Mutating a minibinder against an HK97 gp10 family phage protein

The target was an HK97 gp10 family phage protein from Bacillota.

Target sequence: MASKVFRTPVELKNYIQVLCDKAIKATVEEAKKQLTKCIDEQYYKDPEFYPNVYERTEAFLNSATGQLLSNNSAEIYIDVEGMHYKNNFNAMQVVTWASNSQHGANYYQTSTPDFWSTYIEWCNENLIELLKINLRKVGLKIK

Starting binder sequence: MSRRDRDRDRDRDRRRRENYFTRVPIDADDDDDELDADDEDEAFSAENLDEFLEAYRERNGGHGLSLKLKIRSSQDGDRLKLRIDIAIEEA

This is the structural model for those sequences.
């Protein structure tokens, strides 16, 4: 059995850090999937999406990235450097337009809320509780 | 010196910066249990965790350990990014 013996407060805190990393990892995977869902629903499936500036690749859809950092931290972001578009489109510009719903005709702002504001709203409503759930799953008694 | 762009600061805050902090104790002051203590990978150490947390509290003047859970979003510069941090703190 994995019996860890804690002899100092430092050892206890180090063990808790390991549990927190596991909880963050699970949380990041779920939050990353939600970001992909927001990109899909608010950009690609926006009924007002205008195809003349459209290149139907999955580069933006697949750009949501989660990365664990040291010290019980993580980031979820759009990996612009992994996005490649043809025809002189700049990936950063595509993401900037999408973050403002500027993907209608002539870059008009569509009436669909943009993917980033939609994602952040979800995070504000759900992400702390999701993190608490994952902390409980690794054995911390979190209320 | 009062010529700062106060209107811009409010607009940017609405759009770019969402800081959300909460502090949660790690130990149980209630025992609802759940004990999932039956996960046998590294979970056996979890069976002793409550005991060590209580000992810590007793040695630390009744103050236990807490987690500060922090979520931030940022669009500084072009990086659409969400950051999650957990810090262990002494209550």
């Amino acid at each position: 059995m994995a019996s860890k013996v804690f002899r100092t407060p430092v050892e206890l805190k180090n063990y808790i850090q390991v549990l927190c990393d596991k909880a963050i990892k699970a949380t990041v995977e779920e939050a990353k999937k939600q970001l992909t869902k927001c990109i899909d629903e608010q950009y690609y499936k926006d009924p007002e999406f205008y195809p003349n500036v459209y290149e139907r690749t999955e580069a933006f859809l697949n750009s949501a990235t989660g990365q664990l950092l040291s010290n019980n931290s993580a980031e979820i972001y759009i990996d612009v450097e992994g996005m490649h578009y043809k025809n002189n489109f700049n990936a950063m510009q595509v993401v900037t337009w999408a973050s403002n719903s500027q993907h209608g005709a002539n870059y008009y702002q569509t009436s669909t809320p943009d993917f980033w504001s939609t994602y952040i709203e979800w995070c504000n409503e759900n992400l702390i509780e999701l993190l608490k759930i994952n902390l409980r799953k690794v054995g911390l008694k979190i209320k | 010196m009062s010529r700062r762009d106060r209107d811009r600061d409010r607009d940017r805050d609405r759009r770019r910066r969402e800081n959300y902090f909460t502090r949660v104790p790690i130990d149980a002051d209630d025992d609802d249990d759940e004990l999932d203590a039956d996960d046998e990978d590294e979970a056996f150490s979890a069976e002793n965790l409550d005991e060590f947390l209580e000992a810590y509290r007793e040695r630390n003047g009744g103050h236990g350990l807490s987690l500060k859970l922090k979520i931030r979003s940022s669009q500084d510069g072009d990086r659409l990014k969400l950051r999650i941090d957990i810090a262990i703190e002494e209550a």

All the structures and outcomes here came from computational prediction and assessment of the interface, not from measurement.

The first variant put glutamine in place of Glu18, in the binder's first strand, and was computed to be neutral. Glutamate had made no lasting contact, whereas the amide formed a hydrogen bond with the target's Asn124. The binder's Ser73 meanwhile lost touch with target Ile120, and the starting sequence remained the working design.

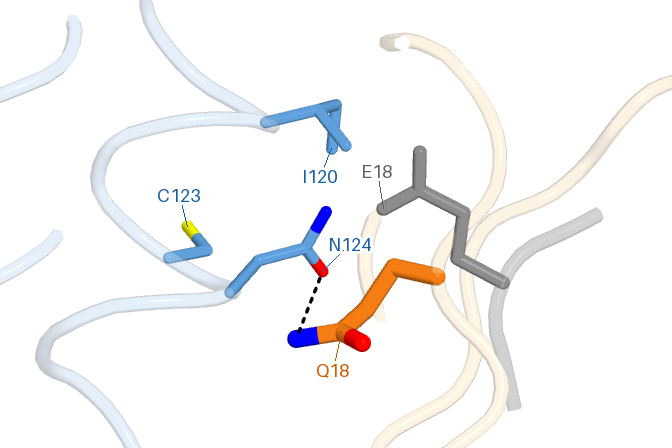
Glutamine in place of binder Glu18, with the old side chain in gray, the new in orange, and target Ile120, Cys123 and Asn124 in blue. Here and below, any dashes link polar atoms that lie close in one sampled model; the text follows the consensus of the predictions, so the two can differ.

Aspartate in place of Leu49, in the binder's second helix, together with leucine in place of Arg79, in its third strand, was computed to be strongly unfavorable. Leu49 had rested against target Tyr15, but aspartate found no partner. Position 79 merely traded a glancing contact with target Met92 for one with Trp116. The binder shifted and lost hydrophobic contacts with target Ile16, Ile128 and Ile142. A charge may suit the Tyr15 surface poorly, though the two mutations were not separated. Both were dropped.

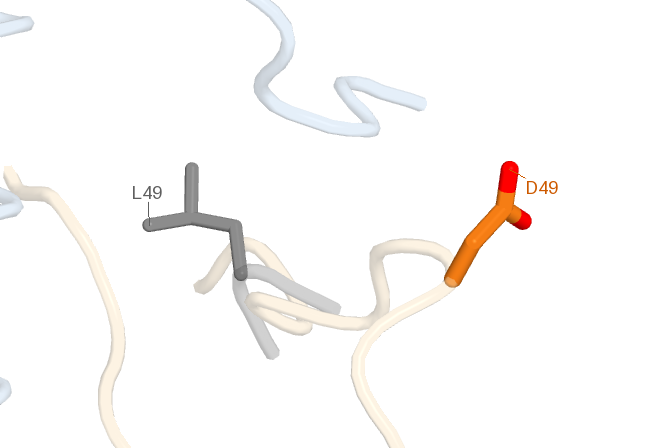
Aspartate in place of binder Leu49, with the old binder overlaid on the new pose and no target residue near enough to draw.

With methionine in place of Leu69, in the binder's second strand, the computed result was essentially unchanged. Methionine still lay against target Leu131 and Lys132 but no longer against Leu135. This helical surface apparently accepted either hydrophobic side chain, and leucine stayed.

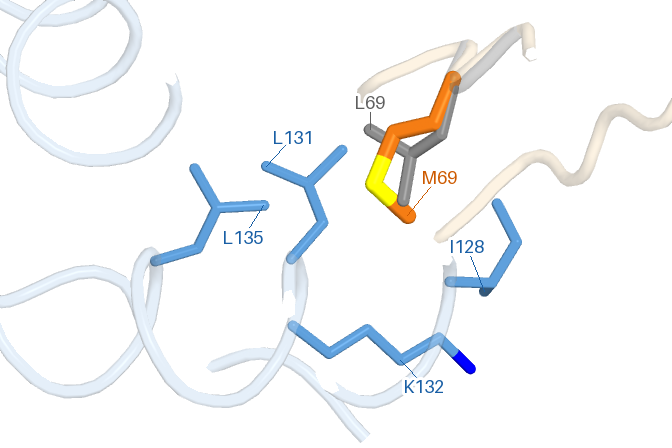
Methionine in place of binder Leu69, beside target Ile128, Leu131, Lys132 and Leu135.

Methionine in place of Leu67, on the same binder strand, was computed to be unfavorable. It kept leucine's contacts with target Cys20 and Leu135 and reached Leu140 and Ile142 as well. However, the binder moved, its Ile26 parting from target Leu140 and Lys141 and its Leu49 from target Tyr15. The longer side chain may have crowded out neighboring interactions, and it was not kept.

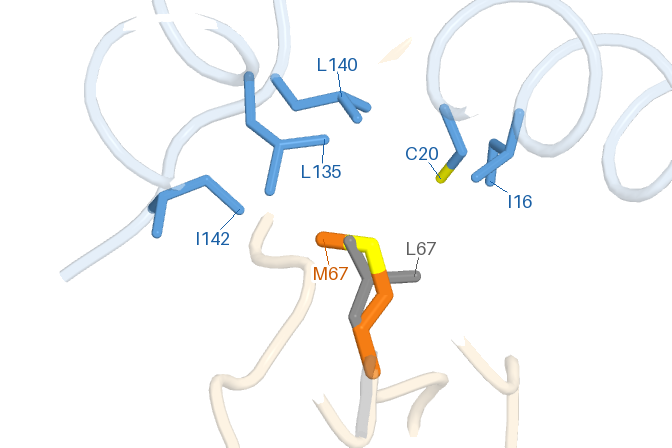
Methionine in place of binder Leu67, among target Ile16, Cys20, Leu135, Leu140 and Ile142.

Threonine in place of Ile26, in the loop after the binder's first strand, was computed to be unfavorable. Isoleucine had nestled against target Ile16 and Leu140 while its backbone hydrogen-bonded to that of Lys141. Threonine held none of these, and the repositioned binder also let go of target Ile128 and Ile142. A smaller, more polar residue probably anchored this hydrophobic patch less well, so isoleucine remained.

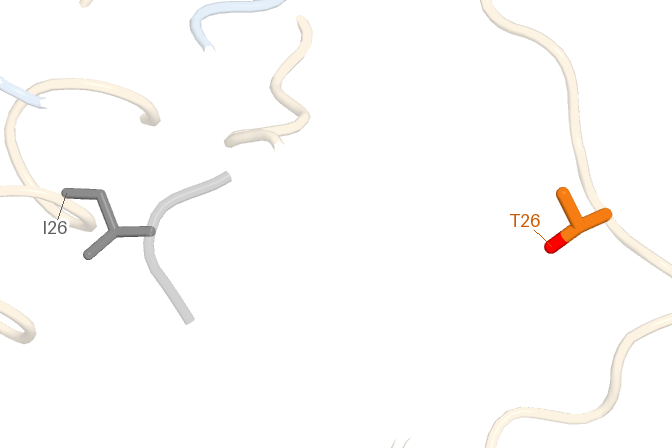
Threonine in place of binder Ile26, with the old binder overlaid on the new pose and no target residue in drawing range.

Next came alanine in place of Phe52, in the binder's second helix, which was computed to be favorable. Phenylalanine had touched target Phe6, while alanine touched both Phe6 and Leu12. The binder's Phe44 also settled against target Arg7, Thr8 and Pro9. Removing the bulky ring plausibly let this part of the binder sit closer to the target's N-terminal segment. This variant became the working design.

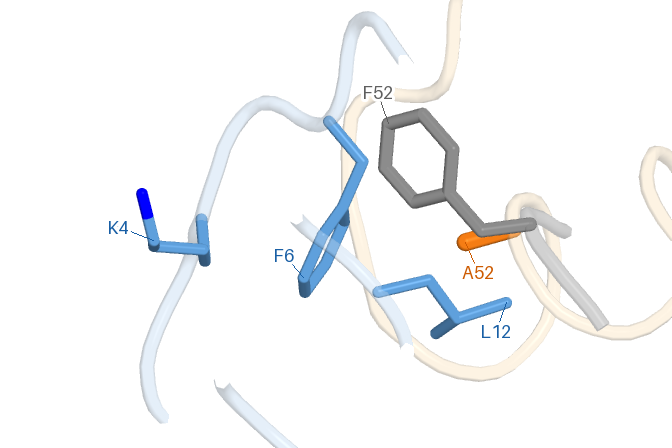
Alanine in place of binder Phe52, near target Lys4, Phe6 and Leu12.

A variant with glycine in place of the binder's Leu49 and arginine in place of its third-strand Lys81 was computed to be unfavorable. Arginine preserved lysine's salt bridge to target Glu75 and its contact with Tyr77. Glycine gave up target Tyr15 and made a backbone hydrogen bond with Gly139. The binder slid, gaining backbone bonds to the target's N-terminal segment but losing contacts with Ile16, Leu140 and Ile128. As with aspartate, losing the leucine was a plausible but unisolated cause. Neither mutation was retained.

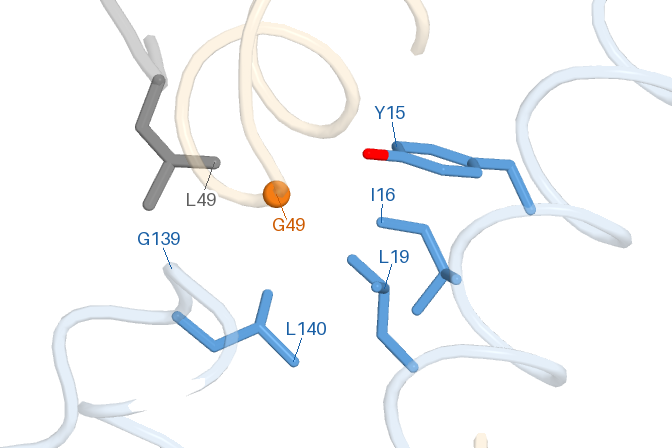
Glycine in place of binder Leu49, with the old binder overlaid on the new pose, near target Tyr15, Ile16, Leu19, Gly139 and Leu140.

Isoleucine in place of Pro25, in the binder's first strand, made little computed difference. Proline had only grazed target Lys141 and Ile142. Isoleucine, which unlike proline has a backbone NH, formed a main-chain hydrogen bond with target Lys143. That bond brought no clear benefit, and the working design kept proline.

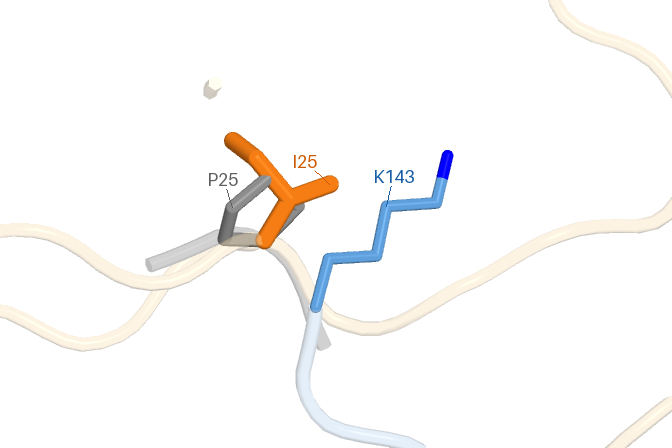
Isoleucine in place of binder Pro25, next to target Lys143.

Lysine in place of Arg17, in the binder's first strand, and glutamine in place of Glu90, in its third, were together computed to be neutral. Lysine brushed target Asn124, where arginine had had no regular partner, and glutamine lost glutamate's faint contact with target Lys13. Both positions seemed peripheral, and both were left as they had been.

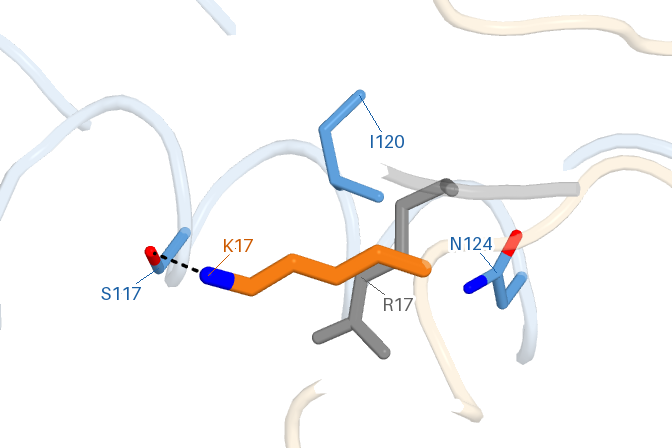
Lysine in place of binder Arg17, near target Ser117, Ile120 and Asn124.

The computed outcome for valine in place of Ile71, in the binder's second strand, was about level with the working design. Although a carbon shorter, valine met the same target residues, Leu127 and Ile128. Either branched hydrophobic side chain appeared sufficient, and isoleucine stayed.

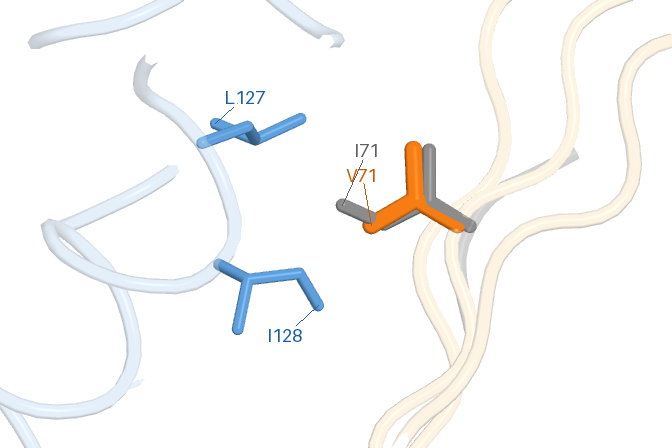
Valine in place of binder Ile71, against target Leu127 and Ile128.

Two binder loop mutations, isoleucine in place of Asp41 and serine in place of Phe44, were computed to be neutral as a pair. Position 41 engaged the target in neither form. Serine lost the ring's contacts with target Arg7, Thr8, Pro9 and Leu12, while binder Asn48 picked up target Lys4. The Phe44 contacts thus looked dispensable, though the variant was not adopted.

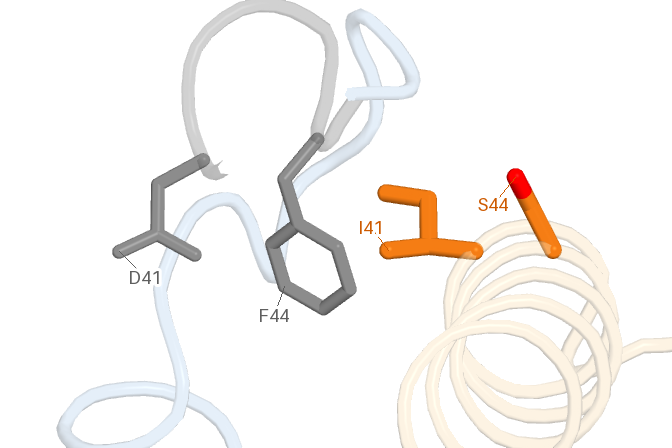
Serine in place of binder Phe44 and isoleucine in place of Asp41, with the old binder overlaid on the new pose and no target residue close enough to show.

Phenylalanine in place of Arg83, in the binder's third strand, left the computed outcome much the same. Both side chains lay alongside target Glu75, suggesting that a positive charge was not needed there. Arginine was kept.

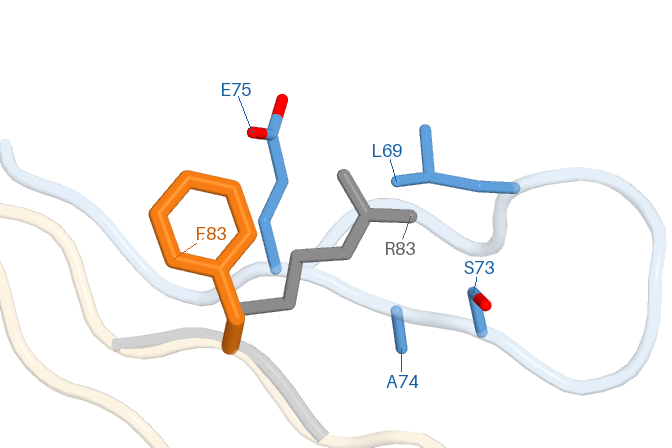
Phenylalanine in place of binder Arg83, by target Leu69, Ser73, Ala74 and Glu75.

Threonine in place of Phe21, in the binder's first strand, combined with serine in place of its Lys81, was computed to be favorable. Neither residue at position 21 made lasting contact with the target. Serine still touched target Glu75 but gave up the salt bridge and the contact with Tyr77. Elsewhere, binder Glu18 gained a hydrogen bond to target Asn124, binder Gln75 gained one to target Ser99, and binder Leu80 met target Ile78. A shorter residue at 81 may have let the strand seat better, but credit could not be assigned to either mutation alone. Both entered the working design.

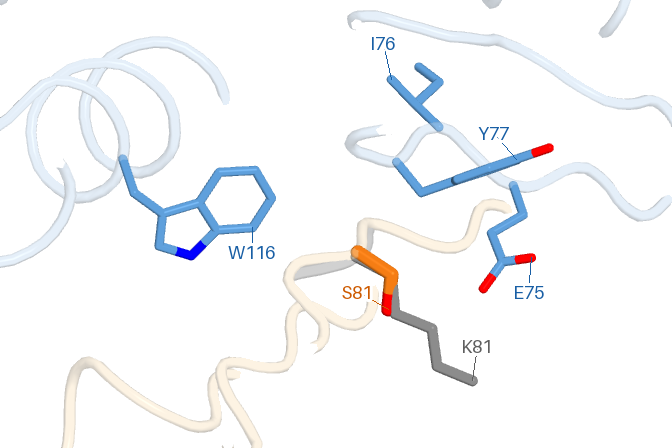
Serine in place of binder Lys81, near target Glu75, Ile76, Tyr77 and Trp116.

Threonine in place of the binder's Phe44 was computed to be neutral. It exchanged contacts with target Arg7, Thr8 and Pro9 for one with Ser3, and binder Ser45 and Asn48 hydrogen-bonded to the backbone of target Lys4. Farther away, binder Gln75 lost its bond to target Ser99. The loop seemed to have several comparable ways of meeting the target, and phenylalanine remained.

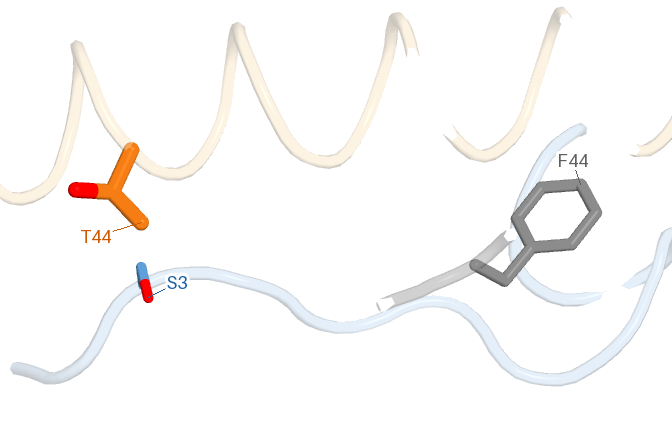
Threonine in place of binder Phe44, with the old binder overlaid on the new pose, beside target Ser3.

Tyrosine in place of Thr22, in the binder's first strand, with leucine in place of Gln75, in its second, was computed to be unfavorable. Tyrosine touched target Ile128 as threonine had. Leucine could not reproduce glutamine's hydrogen bond to target Ser99 and only skimmed Trp116, against which glutamine had rested. Binder Tyr20 also left target Ile128, and binder Leu82 left target Leu127. The pair was discarded.

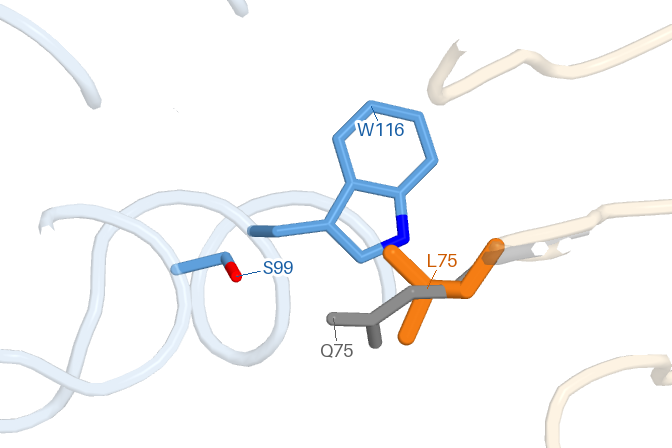
Leucine in place of binder Gln75, from the paired variant, with target Ser99 and Trp116.

On its own, leucine in place of the binder's Gln75 was computed to be unfavorable, so tyrosine at 22 was not required for a setback. Leucine kept the contact with target Trp116 but lacked the bond to Ser99. Binder Leu80 lost target Ile78 and Val95, and binder Glu18 lost its bond to target Asn124. Since the Ser99 bond had vanished at no clear cost in the Thr44 variant, the wider loosening probably mattered too. Glutamine stayed.

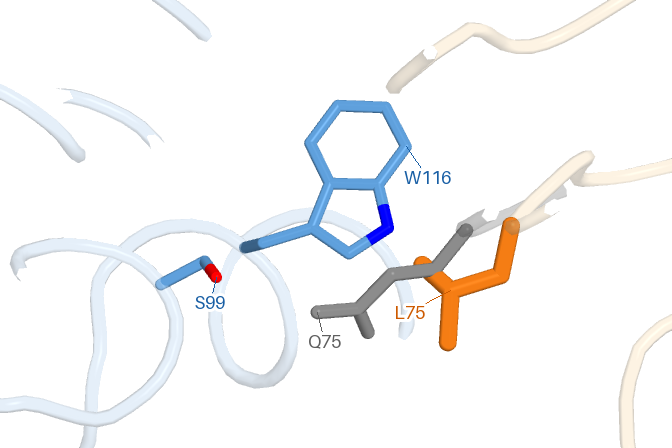
Leucine in place of binder Gln75, as a single mutation, with target Ser99 and Trp116.

The best design overall carried alanine in place of Phe52, threonine in place of Phe21 and serine in place of Lys81. It was computed to be favorable relative to the start, and its interface was predicted with confidence.

Final binder sequence: MSRRDRDRDRDRDRRRRENYTTRVPIDADDDDDELDADDEDEAFSAENLDEALEAYRERNGGHGLSLKLKIRSSQDGDRLSLRIDIAIEEA

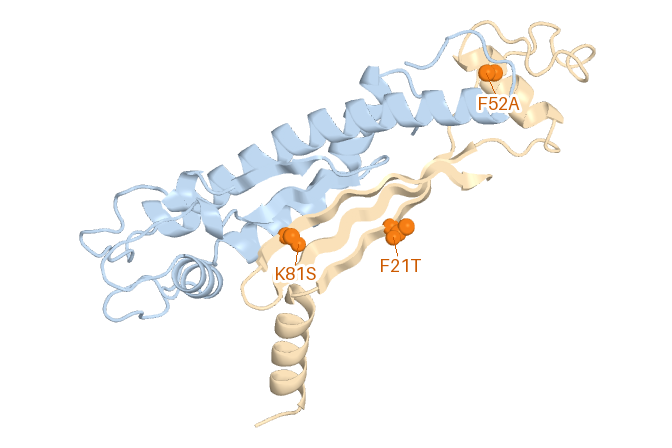
The final complex, with the target in pale blue, the binder in pale orange and the side chains that differ from the start as orange spheres.

The predictions favored a binder that paired with the target's exposed strand and covered its helices with hydrophobic side chains. Binder Leu80, Leu82, Ile84 and Ile86 made backbone bonds to target Ile78, Ile76, Ala74 and Asn72, while their side chains reached target residues including Trp116, Tyr119, Leu127 and Leu131. These four were never mutated, so their importance was inferred from contacts alone.

Among the tested binder positions, the predictions favored isoleucine at 26 against target Ile16 and Leu140, leucine at 67 against target Cys20 and Leu135, and probably leucine at 49 against target Tyr15. They preferred small alanine at 52, polar glutamine at 75, and threonine at 21 together with serine at 81. Positions 69 and 71 accepted similar hydrophobic residues, and 18, 25, 44 and 83 tolerated the changes tried. The choices to avoid were threonine at 26, methionine at 67, a bulky ring at 52, leucine at 75 and, less certainly, aspartate or glycine at 49.